# Side-chain choices for an antibody against a nuclear receptor domain

How can an antibody fit a surface where oily side chains, positive charges and exposed backbone lie close together? This site, on a nuclear receptor domain-containing protein from Sauria, posed that problem. A helix presented tyrosine, leucine and alanine alongside lysines, while the neighbouring loops offered both polar and nonpolar groups. Covering nonpolar surface is generally favorable, but a polar group that loses its water needs a new partner.

Target sequence: EESGEKTCAVCGDRASGYHFHVMTCEGCKGFFRRTVLKGIQFTCPFTQSCPVTKAKRRQCQACRYKKCLAVGMRKDS

Starting antibody Fv: VH: QVQLVQSGAEVKKPGASVKVSCKASGYLSDRYFINWMRQAPGQGLEWMGWILGDGRLITYADKFQGRVTFTLDTSISTAYMELSRLRSDDTAVYYCAREIVKYEALDYWGQGTLVTVSS VL: DVVMTQSPLSLPVTLGQPASISCRSSQSVLNYEGYTLLHWYLQKPGQSPQLLIYLVSKRASGVPDRFSGSGSGTDFTLKISRVEAEDVGVYYCMQGLQTPYTFGQGTKLEIK

Modelled complex:
């Protein structure tokens, strides 16, 4: 059992700690940081309902970013 | 309390453009989408698209793709919707509404802006 | 597009009596996280729509408990246990699962 193990609130991967106010993996931490630093605009190629899981998180950047916001990730203002 | 205050009514001729503003009482942010809907006289509600409050996500409904543009001025907490090449069937009340990203529900609506397109 | 179909489209009700409005979606509006993204709005005469019920059954702030929502799959219901004069208006269901977001045709509730 993974007692004490923590999961990424964004994608369900193994979390590394609290990042941007939310328990996340290193992948979602880096993704969120790059996105907010660069001011990148994303477009979903589908209907804005793509699954964000460990296996699928790279398939749609718009939905991944939306999920990051939905779980409470934010840079300090 | 959250308020969305829209610009006043407009009368336009076919072929013109209109730009409707939607000023939020609070700060526009990545926590909220601003959605745009319209309602023709005596008709139901039609979704036109949304823009995230930080500008990073935009979606236009296919029906309006190529004619509608959403922009932000974050310094004054204001979202804009511009609809070009107006036709008489664009006559409607246009609404902005706030969507909390987590629930995809439209929790606060502006008062509406009547746009009348007549020759 | 997800088609939202409401019934009835016109709903005359006697004050103090219950009312029920049906909304059917052309497909499931359940997202991968287990949320059913089905919401209800009320547009009172001369006013903007206002959020009434979200996520099928949750009342928005300030909404009286005589309003309740239920349903699953593709079939959803809004109920008013005792209709009051202030409940007059057009009720819309909406799906928020996928773009374009779509509304039902509206149900006009009137006091008879």
């Amino acid at each position: 059992e993974e007692s004490g193990e923590k999961t990424c609130a964004v994608c369900g991967d193994r979390a590394s700690g609290y990042h941007f106010h939310v328990m996340t993996c290193e992948g979602c931490k880096g993704f969120f940081r790059r996105t907010v630093l660069k001011g990148i605009q994303f477009t979903c190629p589908f209907t804005q309902s793509c699954p964000v899981t460990k296996a699928k998180r790279r398939q749609c950047q718009a939905c991944r970013y939306k999920k990051c916001l939905a779980v409470g990730m934010r840079k300090d203002s | 309390q959250v308020q969305l205050v829209q610009s006043g009514a407009e009368v336009k001729k076919p072929g013109a453009s209109v730009k409707v503003s939607c000023k939020a009482s609070g700060y526009l942010s990545d926590r909220y989408f601003i959605n745009w809907m319209r309602q023709a006289p005596g008709q139901g509600l039609e979704w036109m698209g949304w823009i995230l409050g930080d500008g990073r996500l935009i979606t236009y409904a296919d029906k309006f793709q190529g004619r509608v543009t959403f922009t932000l001025d974050t310094s004054i907490s204001t979202a804009y919707m511009e609809l070009s090449r107006l036709r008489s069937d664009d006559t409607a009340v246009y609404y902005c509404a706030r969507e909390i990203v987590k629930y995809e529900a439209l929790d606060y609506w502006g008062q509406g802006t009547l746009v009348t397109v007549s020759s | 597009d997800v088609v939202m179909t409401q019934s009835p489209l016109s709903l005359p009700v006697t004050l103090g009596q219950p009312a029920s409005i049906s909304c059917r979606s052309s497909q499931s509006v359940l997202n991968y996280e287990g949320y059913t993204l089905l919401h209800w709005y009320l547009q009172k005469p001369g006013q903007s729509p206002q959020l009434l019920i979200y996520l099928v059954s949750k009342r928005a702030s300030g909404v009286p408990d005589r309003f309740s929502g239920s349903g699953s799959g593709t079939d959803f219901t809004l109920k008013i246990s005792r209709v009051e004069a202030e409940d007059v208006g057009v009720y819309y269901c909406m799906q928020g699962l996928q773009t374009p977001y779509t509304f039902g045709q509206g149900t006009k509730l009137e006091i008879k």

All structures and binding effects described here were computed, and none was measured. Antibody residues are marked VH or VL and numbered sequentially along each chain; residues without a chain label belong to the target. Each round made one change to the reference, meaning the best design up to that point.

## Round 1: VL Q98L

Replacing glutamine with leucine at VL 98, in CDR-L3, gave a design that was inferior by the score. The glutamine had rested against target T47 and hydrogen bonded to it. Leucine has no polar side-chain group to make that bond, but the variant could not be placed reliably on the target, so the cause remained uncertain. The starting design stayed the reference.

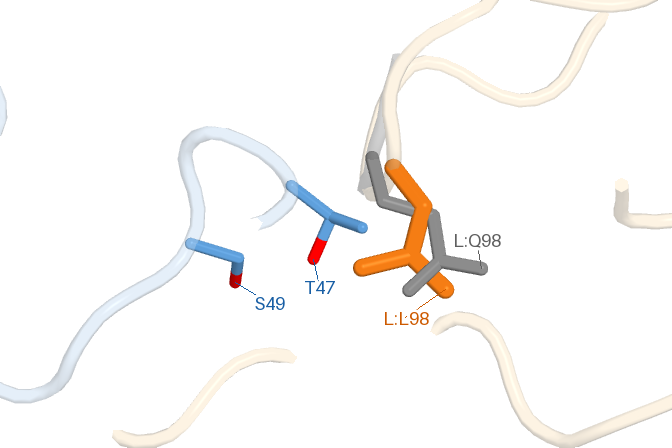
VL Q98L near target T47 and S49, with the old side chain in gray, the new one in orange and target residues in blue. In every panel, a dashed line is a polar contact in that particular model; the text follows the consensus of the predictions, so the two can differ.

## Round 2: VH R56Q

With VH R56Q, in CDR-H2, the score was about level, and the change was not kept. Arginine had hydrogen bonded to the backbone of T35 and V36, lain against V36 and Y65, and paired its own backbone with that of F42. It also sat near the like charge of K75. Glutamine removed the charge and shortened the reach, so a gain and a loss may have cancelled, though there was no dependable model to check this against.

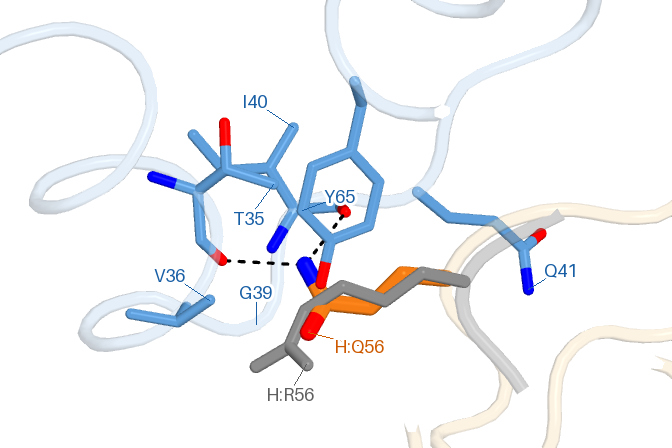
VH R56Q with target T35, V36, G39 and Y65.

## Round 3: VH W50Y

The modelled interface neither improved nor deteriorated appreciably with VH W50Y. Both tryptophan and tyrosine at this CDR-H2 position leaned on target Q48, which suggested that the smaller aromatic ring supplied enough surface for the contact. The reference kept its tryptophan.

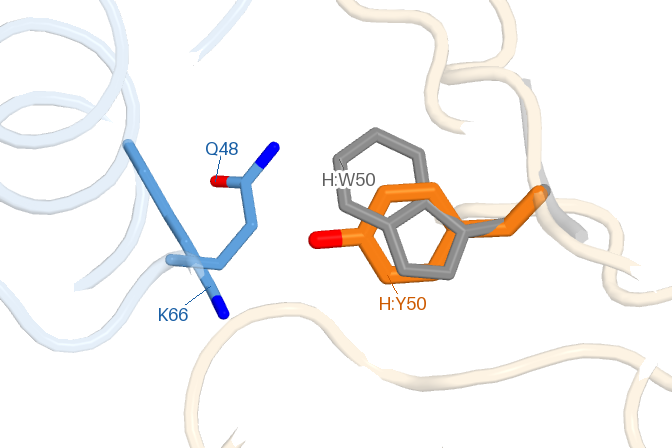
VH W50Y beside target Q48 and K66.

## Round 4: VL T99Y

VL T99Y made the modelled interface deteriorate and was set aside. This CDR-L3 threonine had touched Q48 and formed a backbone-to-backbone hydrogen bond with T47. Such pairing holds two chains close, perhaps too close to accommodate a tyrosine ring, but the variant's placement was too uncertain to confirm this.

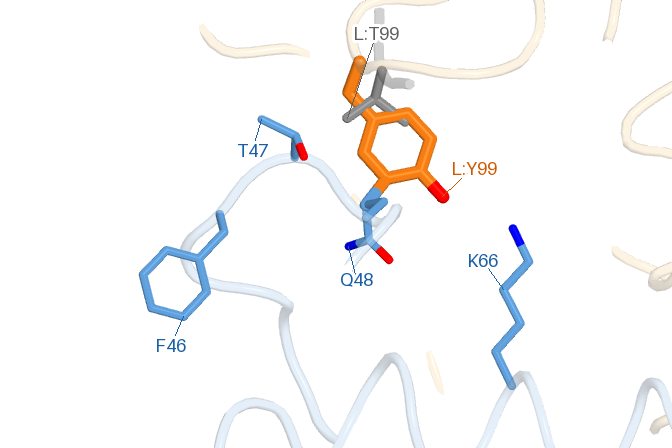
VL T99Y with target F46, T47, Q48 and K66.

## Round 5: VH R56L

Leucine in place of VH R56 was far superior by the score. The arginine's hydrogen bonds to the T35 and V36 backbone disappeared, as did its charge near K75. Leucine settled against G39 and Y65 and preserved the backbone pairing with F42, while nearby VH I58 lost contact with Q41.

Hydrogen bonds do not always repay the cost of pulling a charged, flexible side chain out of water. Since neutral glutamine had brought no gain, removing the charge was probably insufficient, and leucine's compact nonpolar shape seemed to matter. VH R56L was carried forward in the new reference.

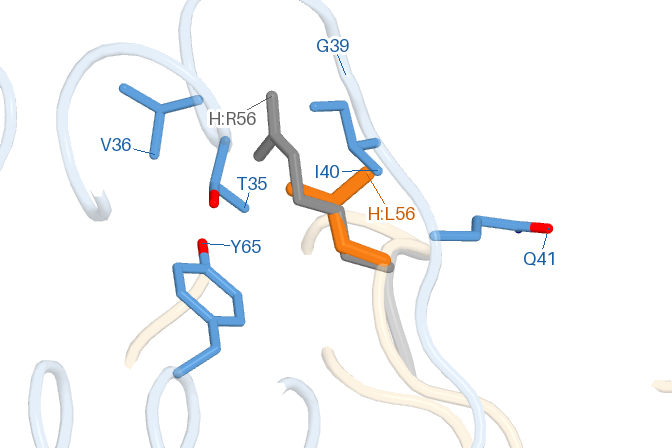
VH R56L among target T35, V36, G39 and Y65.

## Round 6: VH L57M

Changing VH L57 to methionine left the score essentially where it was. This CDR-H2 leucine had nestled among F42, A62, Y65 and K66, bridging a target loop and the helix. Methionine kept the helix contacts but lost F42. A flexible nonpolar chain of similar size apparently served about as well, and leucine stayed.

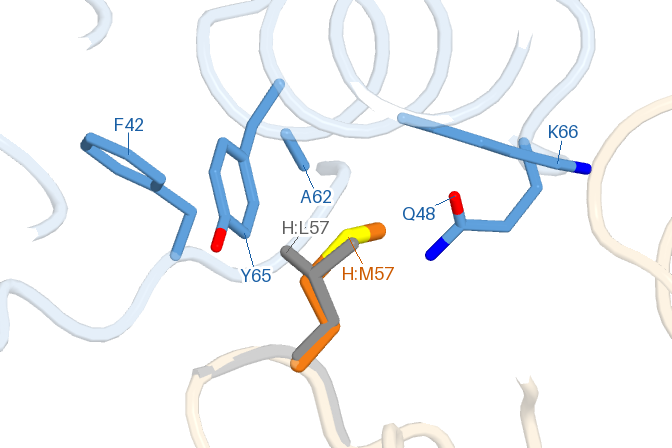
VH L57M among target F42, A62, Y65 and K66.

## Round 7: VH V101Q

VH V101Q, in CDR-H3, was neither superior nor inferior by the score. Valine had contacted K66, L69 and A70, whereas glutamine only grazed the last two. Packing was also lost between VH E104 and K66 and between VL E33 and K67. These contacts may have contributed little, or their loss was offset in ways the model did not reveal. Valine was retained.

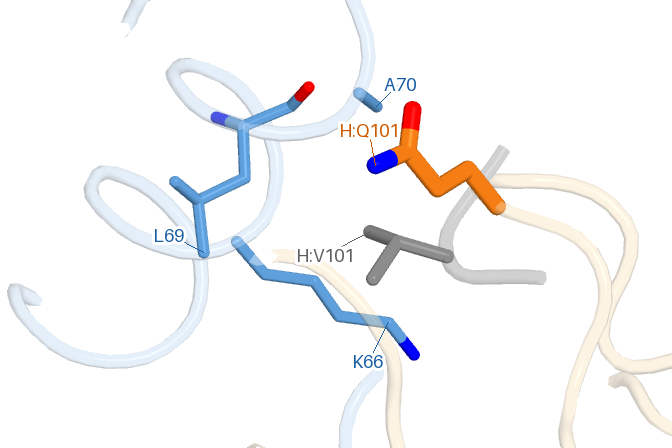
VH V101Q facing target K66, L69 and A70.

## Round 8: VH L57F

The modelled interface deteriorated sharply with VH L57F, and the change was dropped. No trustworthy arrangement of the complex emerged. Given that leucine and methionine were both accommodated, a plausible reading was that the space among F42, A62, Y65 and K66 could not take a broad, rigid ring.

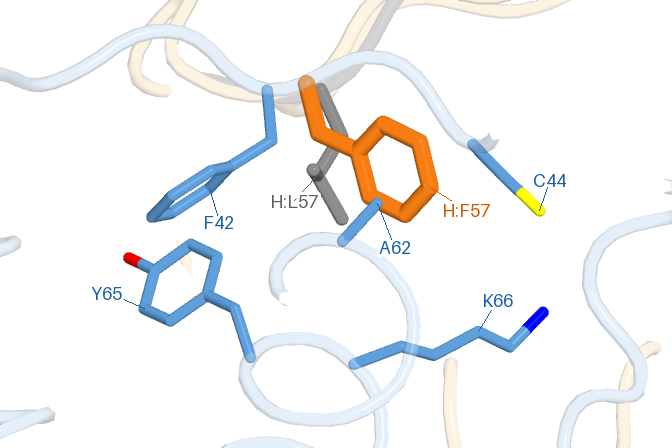
VH L57F with target F42, C44, A62, Y65 and K66.

## Round 9: VL L37Y

With VL L37Y, in CDR-L1, the modelled interface improved. Neither residue made a persistent contact with the target. Elsewhere, VL L97 came to rest on S49, while VH V101 stopped packing against K66 and VL E33 against K67. The tyrosine may have adjusted the neighbouring antibody loops, although the contacts alone did not explain the gain. VL L37Y joined VH R56L in the reference.

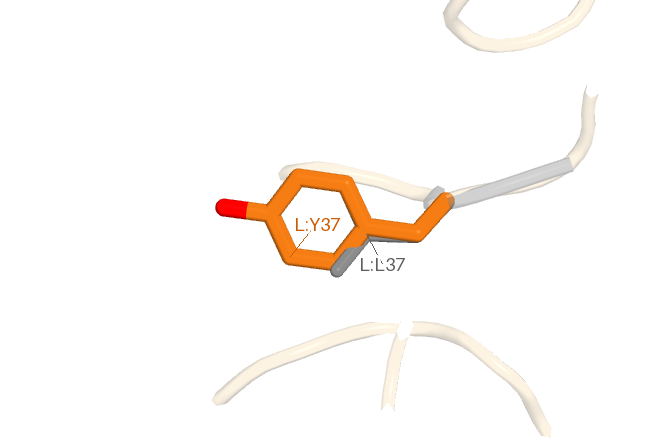
VL L37Y, with no target residue near enough to be drawn.

## Round 10: VH E104W

Tryptophan in place of VH E104 proved inferior by the score. The CDR-H3 glutamate had both packed against K66 and formed a salt bridge with it. Tryptophan covered K66 and reached A70, but could not balance the lysine's charge. VH I58 also regained Q41, and VL Q98 lost its hydrogen bond to T47. The charge pair appeared to be worth more than the added surface, and glutamate remained.

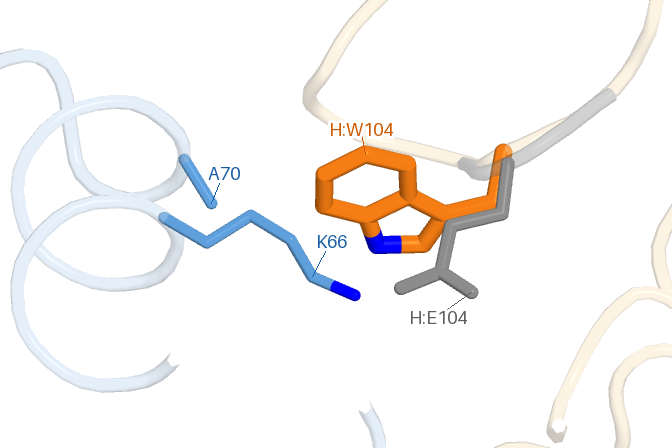
VH E104W beside target K66 and A70.

## Round 11: VL Y32S

Shrinking VL Y32 to serine caused the modelled interface to deteriorate. In the reference, this CDR-L1 tyrosine lay against P51 and V52 and hydrogen bonded to both K67 and the V52 backbone. Serine also carries a hydroxyl, but it was presumably too short and made no lasting contact.

The VL L97 contact with S49 and the VL Q98 bond to T47 went too. New contacts from VH L56 to T35 and VH I58 to Q41 did not make up the difference, and the change was discarded.

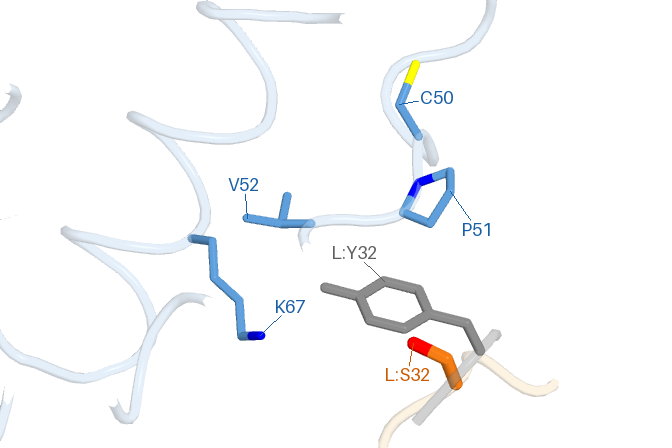
VL Y32S near target P51, V52 and K67.

## Round 12: VL T99Q

VL T99Q was inferior by the score and was not adopted. Glutamine kept the backbone pairing with T47 and the contact with Q48, and added packing against T47. However, it exchanged threonine's side-chain hydrogen bond to the T47 backbone for one to the F46 backbone. VL Q98 lost its bond to T47, while VH I58 touched Q41. Together with the tyrosine result, this suggested that a short side chain suited the close approach to this loop.

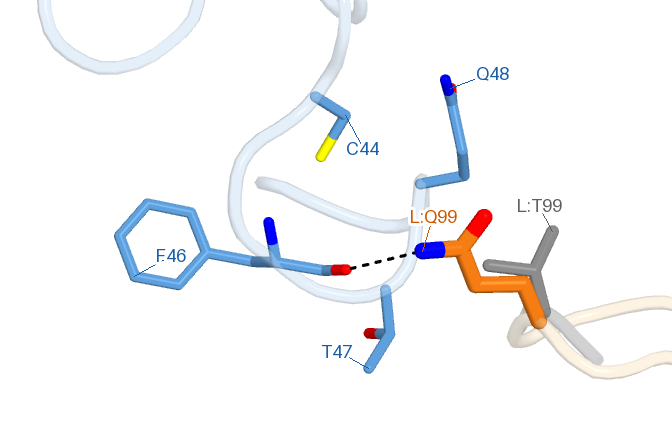
VL T99Q alongside target F46, T47 and Q48.

## Round 13: VL Y32M

When methionine replaced VL Y32, the modelled interface deteriorated. Methionine still reached P51, but gave up V52 and the tyrosine's hydrogen bonds. VL L97 lost S49, and VH I58 gained Q41. Neither a small hydroxyl nor a nonpolar chain had matched tyrosine, implying that the position benefited from ring and polar tip together. Tyrosine stayed.

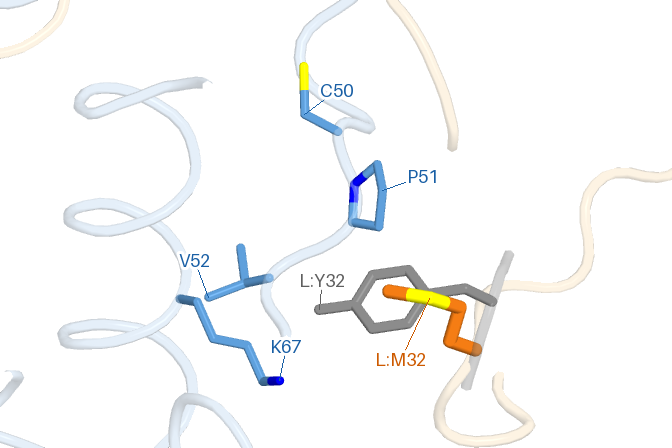
VL Y32M near target P51, V52 and K67.

## Round 14: VL L97Q

The score hardly distinguished VL L97Q from the reference. Leucine at this CDR-L3 position had rested on S49; glutamine merely brushed it, and VL Q98 lost its hydrogen bond to T47. The S49 contact therefore seemed minor, making it a doubtful explanation for the earlier gain from VL L37Y. The reference was unchanged.

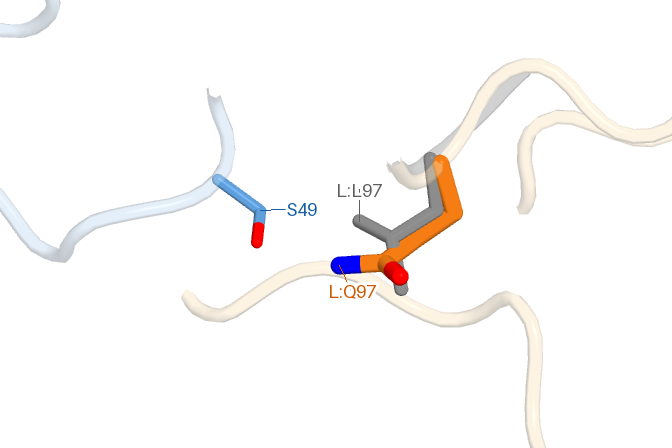
VL L97Q next to target S49.

## Round 15: VH L56F

Phenylalanine at VH 56 was far inferior to leucine by the score. It retained the G39 and Y65 contacts and the F42 backbone bond, and extended to T35 and V36, while VH I58 regained Q41. These added contacts did not account for the decline. The ring may have crowded the site or strained the loop, a reminder that touching more residues need not mean fitting better. Leucine was kept.

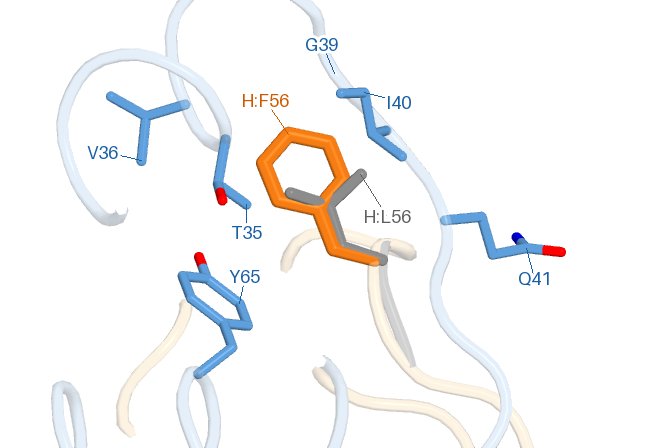
VH L56F among target T35, V36, G39 and Y65.

## Round 16: VL Y101H

VL Y101H, in CDR-L3, came out superior by the score. Neither tyrosine nor histidine engaged the target consistently, and hydrogen bonds from VH T59 to Q48 and from VL Q98 to T47 were lost. The contacts thus offered no explanation, though an indirect effect on loop shape was possible. The change entered the reference alongside VH R56L and VL L37Y.

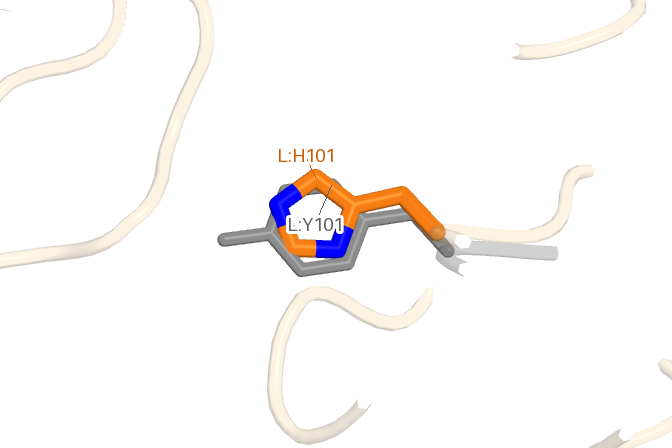
VL Y101H, with no target residue close enough to appear.

## Round 17: VH L56R

Returning VH L56 to arginine made the modelled interface deteriorate greatly. Arginine again hydrogen bonded to the T35 and V36 backbone, kept the F42 pairing and lay against T35, V36, I40 and Y65, but gave up G39. VH R31 gained a bond to the M73 backbone. No close approach to K75 appeared this time, so the cost of burying a large polar group seemed a likelier cause than repulsion alone. The reference kept leucine.

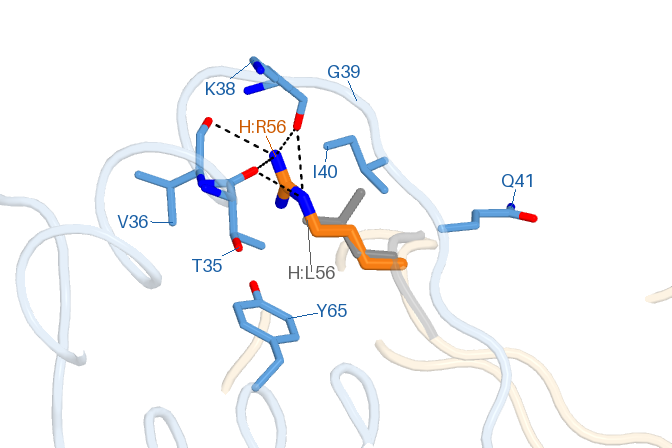
VH L56R among target T35, V36, G39, I40 and Y65.

## The resulting design

The best design combined VH R56L, VL L37Y and VL Y101H. It was far superior to the start by the score, and its interface was predicted with confidence.

Final sequences: VH: QVQLVQSGAEVKKPGASVKVSCKASGYLSDRYFINWMRQAPGQGLEWMGWILGDGLLITYADKFQGRVTFTLDTSISTAYMELSRLRSDDTAVYYCAREIVKYEALDYWGQGTLVTVSS VL: DVVMTQSPLSLPVTLGQPASISCRSSQSVLNYEGYTYLHWYLQKPGQSPQLLIYLVSKRASGVPDRFSGSGSGTDFTLKISRVEAEDVGVYYCMQGLQTPHTFGQGTKLEIK

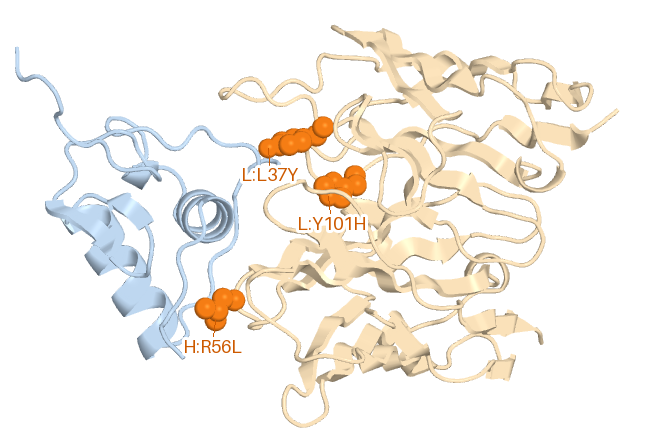
The whole final complex, with the target in pale blue, the antibody in pale orange and side chains that differ from the start as orange spheres.

## What the predictions favored at this site

Around target Y65 and F42, the predictions favored medium-sized, nonaromatic hydrophobic side chains in CDR-H2. VH 56 did best as leucine, with its backbone paired to F42, and VH 57 accepted leucine or methionine. The helix lysines were met by acidic partners, VH E104 for K66 and VL E33 for K67, although only the former was varied.

Along the target loops, the preferred residues were tyrosine at VL 32, combining packing with hydrogen bonds around P51 and V52, and glutamine at VL 98 and compact threonine at VL 99 beside T47. Away from direct contact, VL Y37 and VL H101 each helped for reasons that remained unclear. VH 50, VH 101 and VL 97 each tolerated the one alternative tried.

The predictions argued most strongly against phenylalanine at VH 56 or VH 57 and arginine at VH 56. They also disfavored trading the K66 salt bridge for bulk, removing the VL 32 ring or enlarging VL 99. On this surface, side chains of suitable size and polarity did more for predicted binding than additional contacts did.